# A minibinder for a YhbY family RNA-binding protein

Our target was a YhbY family RNA-binding protein from Lacticaseibacillus rhamnosus.

Target sequence: MLTGKQKRYLRSLAMTTKPLIQVGKNGLGDAFVAGVKDAIETRELVKISLLPTADDTPQEVADTLQAAIAGLEVAQIIGRTVIVYKQAEKSEHRRISLEVNAR

Starting binder: SKYLNKLSNFLEEENKKEGLTLIDILYLGLEKMFNIFEEYGLSKSEQRKLFFEFKELFFKFLKENGGTKEEEKEAYLIFDAAYEIMEKMLANQ

Nothing here was measured: every structure and every effect on binding is a prediction.

## The surface around target I78 and M15

We began with L20F, in a loop of the binder, and predicted binding was unchanged. Leucine had only grazed target I78 and G79, whereas phenylalanine packed against them. Binder Y27, however, lost its contact with target I78, so one contact may simply have replaced another. We kept the starting design as the parent sequence.

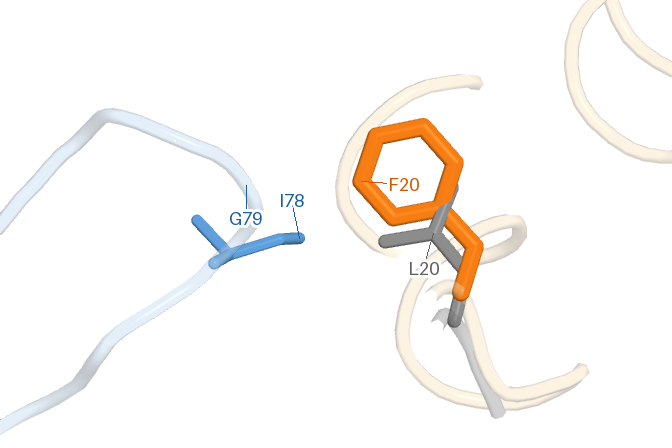
Binder L20F beside target I78 and G79, with the old side chain gray, the new one orange and the target's residues blue. Here and below, any dashes link polar atoms that lie close in one sampled model; a bond that most other predictions lack is treated as absent in the text.

Step 2 combined D24M in binder helix 2 with E74Q in helix 4, and the variant was predicted to bind far more weakly. D24 had rested against target I78, and E74 had formed a salt bridge with target R8. The variant could not be placed on the target with confidence. Losing the charge pair is a plausible cause, but we could not separate the two mutations.

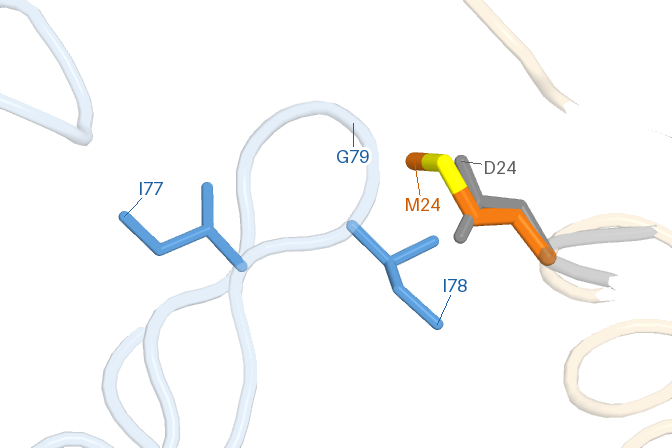
D24M near target I77, I78 and G79, with the variant laid onto the parent's pose.

With Y27W, in helix 2, the binder came out ahead in the prediction. Tyrosine had touched target R11, M15 and I78. Tryptophan kept R11 and M15, left I78, and reached R8 and S12, while binder E31 stopped packing against M15. The larger ring probably helped by covering more of the target helix. This became the parent sequence.

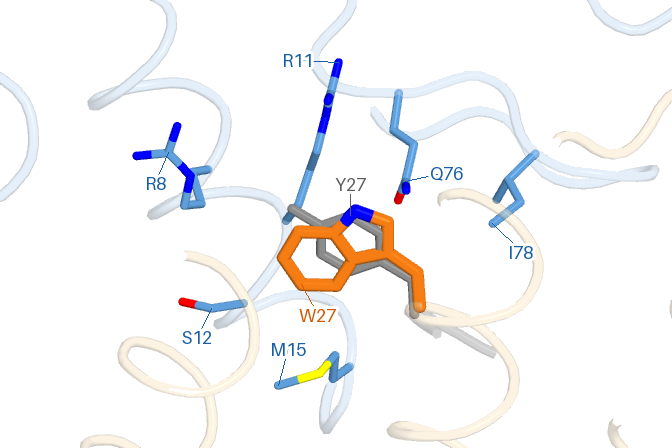
Y27W among target R8, R11, S12, M15, Q76 and I78.

Step 4 paired F34M in helix 2 with A82M in helix 4, giving a better predicted binder. Position 34 kept its contact with target T16 but let go of M15, as binder L30 also did. At 82, alanine had touched only M15, and the longer methionine reached target S12 too. Nearby, binder A81 met target R8, and binder I85 settled against Y9 and L13. Helix 4 seemed better seated, though neither mutation could claim the credit alone. We carried both forward.

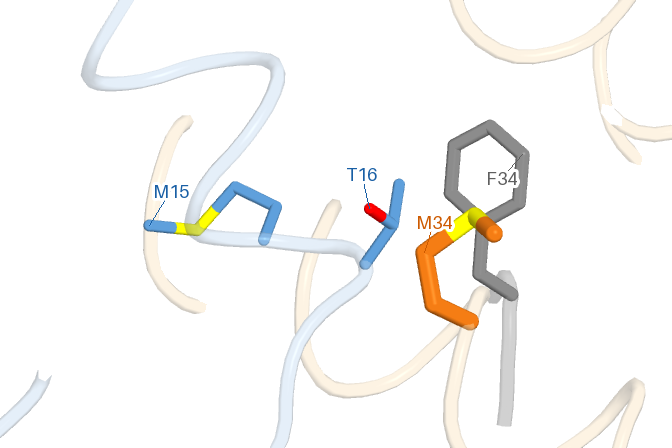
F34M beside target M15 and T16.

## Around target I78, R8 and K47

Next came L28K and L77F, which fell far behind in the prediction. As before, binder position 28 lay against target I78 and position 77 against R8. But binder D24 lost target I78, and M34 lost T16. A charged lysine may be a poor neighbor for isoleucine, or the phenylalanine may have been too bulky; either could have shifted the binder.

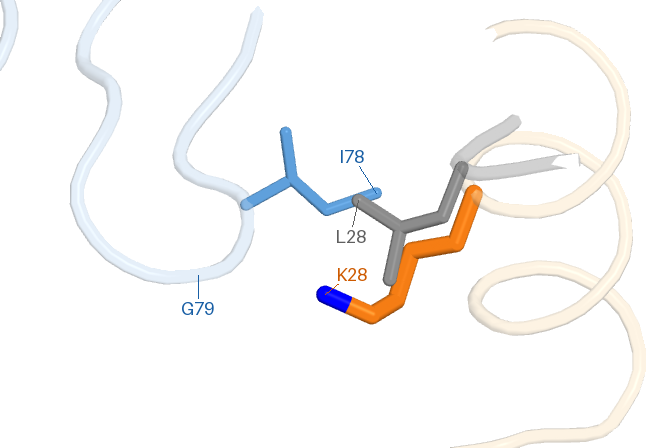
L28K beside target I78 and G79.

Step 6, L77S with E84D in helix 4, was a poorer predicted binder. Serine still touched target R8, though it offers less nonpolar surface than leucine. E84 had formed a salt bridge with target R103, and the shorter aspartate made no lasting contact. Both mutations cut the reach of a side chain, and either might have mattered.

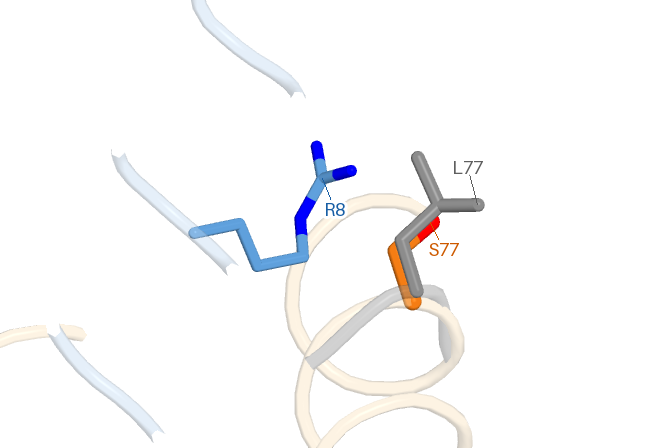
L77S beside target R8.

E31G, on its own, was predicted to bind more weakly. The glutamate had paired with target K47 and leaned on M15, which glycine scarcely brushed. Binder M34 picked up M15, but D24 lost target I78. The missing salt bridge probably contributed, as may glycine's tendency to loosen a helix.

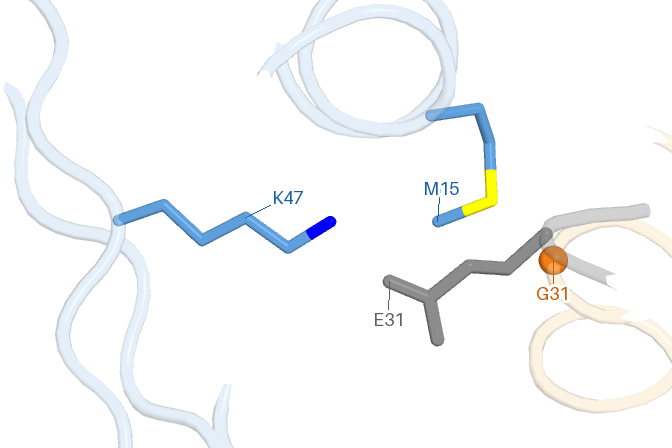
E31G near target M15 and K47.

At step 8, N15A in binder helix 1 came out level in the prediction. Neither asparagine nor alanine held a contact with the target, so the parent sequence stayed.

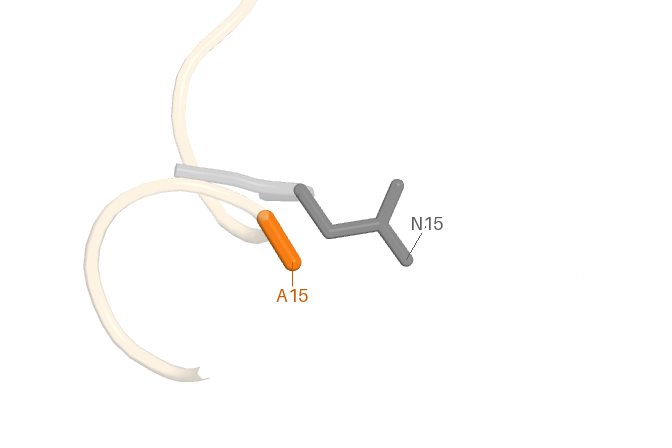
Binder N15A, with no target residue close enough to be drawn.

Then E74K and I78L, both in binder helix 4, produced a far poorer predicted binder. In the parent, E74 paired with target R8, and the binder's own I78 packed against that arginine. The variant had no reliable placement. Putting a positive charge where an acid had faced arginine is the natural suspect, although the change in branching at 78 was never tested separately.

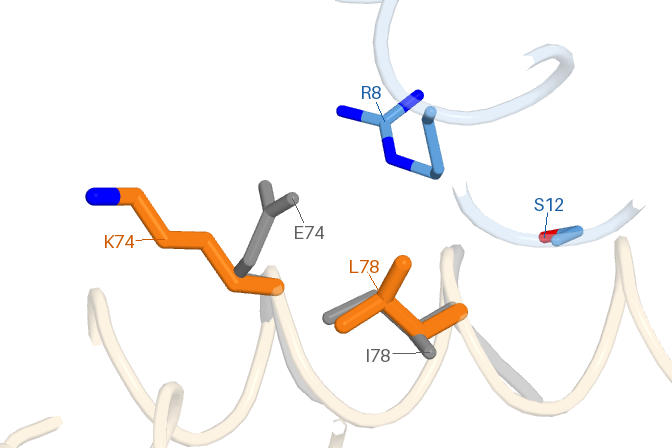
Binder I78L and E74K near target R8 and S12, with the variant laid onto the parent's pose.

## Along the target helix from R8 to T16

Step 10, M82L, came out behind in the prediction. Leucine touched target S12 and M15, just as methionine had. Around it, binder W27 lost target R8 while M34 gained M15. Since both side chains are hydrophobic, the difference was presumably shape, with unbranched, flexible methionine fitting more easily.

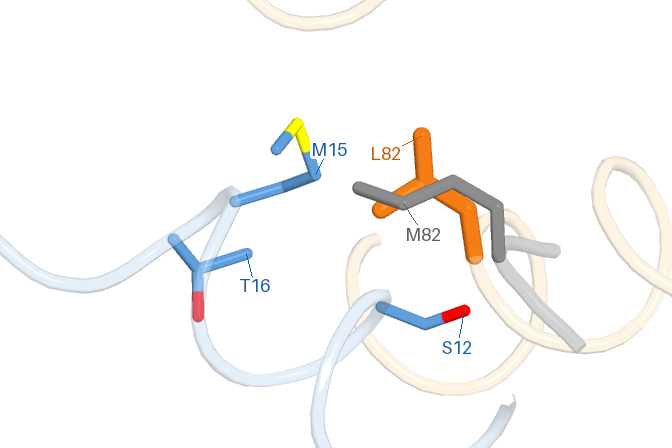
M82L facing target S12, M15 and T16.

The pair M34R and E74Q was predicted to bind much more weakly. The new arginine kept position 34's contact with target T16, packed on M15 and hydrogen-bonded to its backbone. At 74, the salt bridge to target R8 became a hydrogen bond. So added contacts did not guarantee a gain. Both mutations made the binder more positive, which may be unwelcome on a surface rich in arginine and lysine.

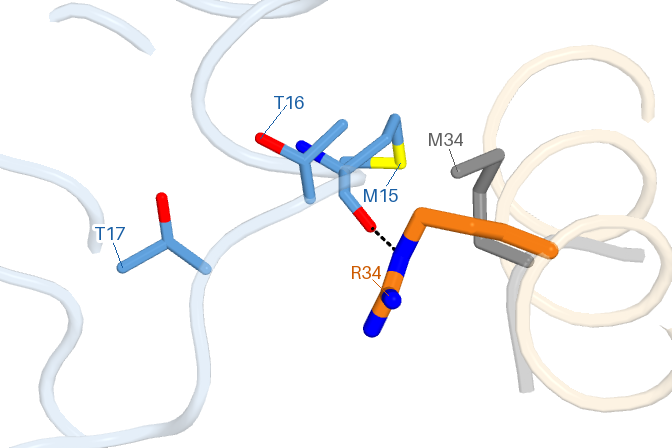
M34R beside target M15, T16 and T17.

M89R, toward the end of helix 4, left predicted binding about the same. Arginine lay against target T16 as methionine had, suggesting that its long carbon stem could do the same job. We retained M89.

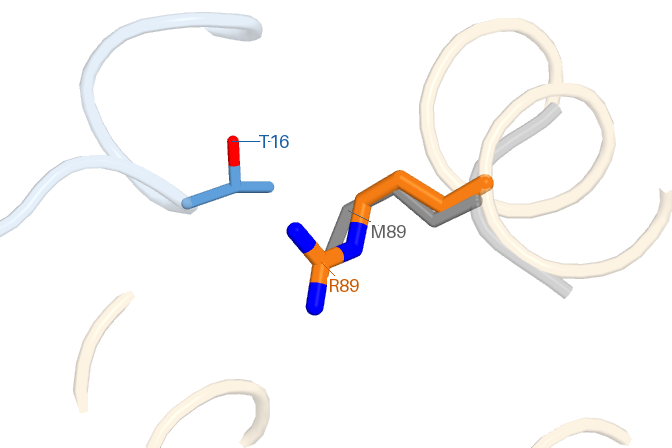
M89R beside target T16.

In step 13, M34F with A81D tied with the parent sequence in the prediction. Phenylalanine, like methionine, touched target T16. Aspartate kept alanine's contact with target R8 and added a salt bridge, but binder E74 lost its own bridge to that arginine. R8 had apparently just changed partners. Neither mutation was kept.

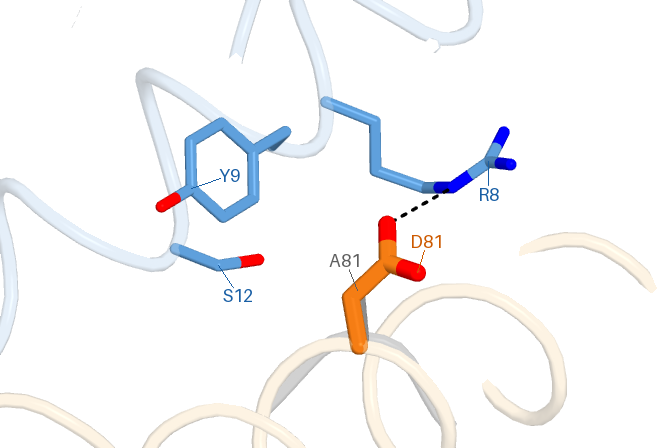
A81D near target R8, Y9 and S12.

## Binder helix 2 against the target's strands and helix

L28G was a much poorer predicted binder. Leucine had packed against target I78, and glycine hardly reached it. Other binder residues lost their partners too: D24 left target I78, E31 left K47, and M34 left T16. Together with the lysine variant, this suggested that a hydrophobic side chain at 28 helps position the whole helix, though glycine may also have destabilized it.

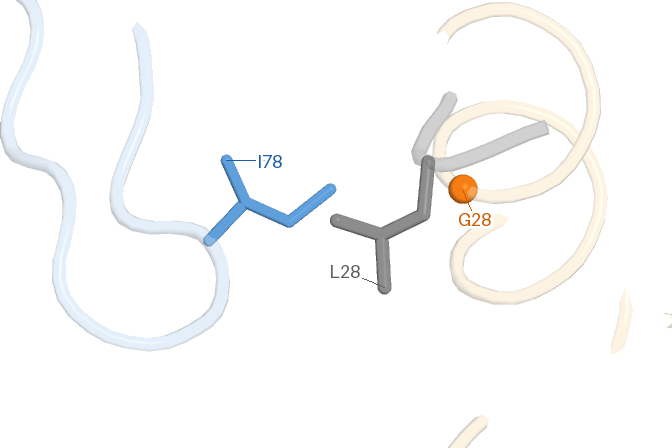
L28G near target I78.

Over on helix 4, M89Q made no real difference to predicted binding. Glutamine kept the packing against target T16 and added a hydrogen bond to it. That bond may only have replaced one with water, and methionine stayed.

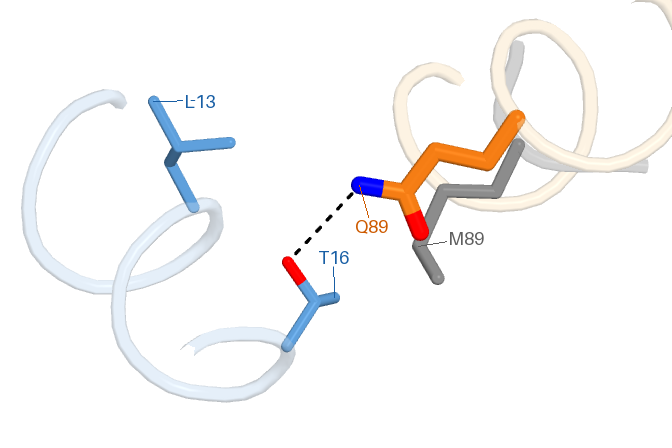
M89Q near target L13 and T16.

Step 16, W27Y, restored the original tyrosine and was predicted to bind more tightly. Tryptophan had covered target R8, R11, S12 and M15; tyrosine touched only R11 and M15. Binder A81 also lost R8, and M82 lost M15. These losses do not explain the gain. Tryptophan had been favored before M34 and M82 arrived, so the preferred ring seemed to depend on its neighbors, perhaps because M82 now also lay against S12. We kept the tyrosine.

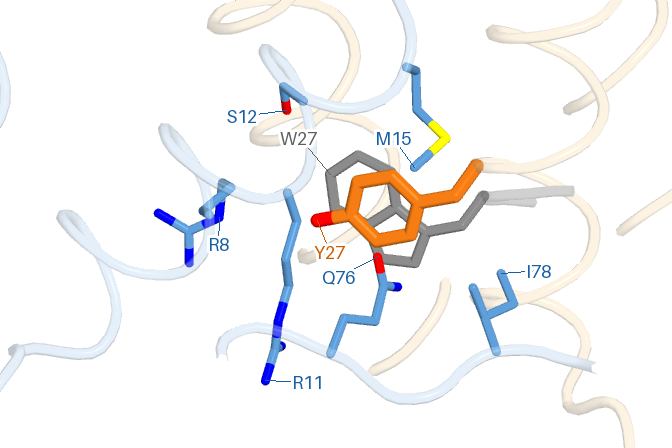
W27Y among target R8, R11, S12, M15, Q76 and I78.

## The interface as a whole

That step gave the best design of the run. It differed from the start only by F34M and A82M, yet it was a far better predicted binder, with a confidently modelled interface.

Final binder: SKYLNKLSNFLEEENKKEGLTLIDILYLGLEKMMNIFEEYGLSKSEQRKLFFEFKELFFKFLKENGGTKEEEKEAYLIFDAMYEIMEKMLANQ

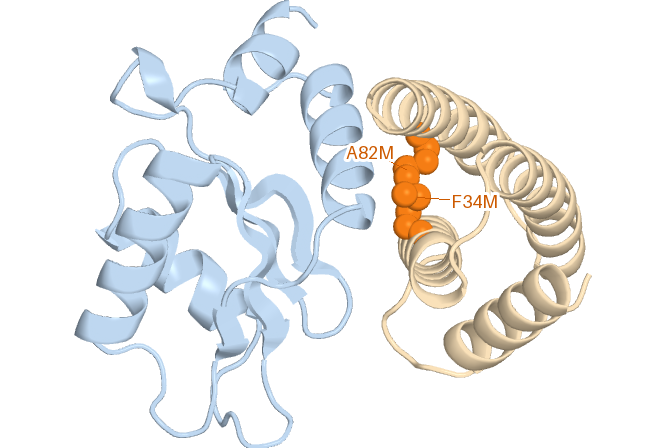
The final complex, with the target pale blue, the binder pale orange and the side chains that differ from the start as orange spheres.

So what did this target want? The predictions favored hydrophobic packing from binder helices 2 and 4. That meant L28 against target I78, an aromatic ring at 27 over R11 and M15, and methionine rather than leucine at 82, by S12 and T16. With M34 and M82 present, tyrosine was the preferred ring. Binder L77 and I78 rested on target R8, M34 on T16, and I85 on Y9, S12 and L13. Position 89 accepted long side chains, polar or not.

Around that core, the predictions favored keeping acids opposite the target's positive charges: binder E31 at K47 and E74 at R8, with E84 at R103. The evidence for E74 and E84 came only from paired mutations, and the bridges from binder E38 to K18 and K88 to E99 went untested. The predictions argued against glycine at 28 or 31, against removing or reversing the charge that faced R8, and against assuming that an extra contact makes a better design.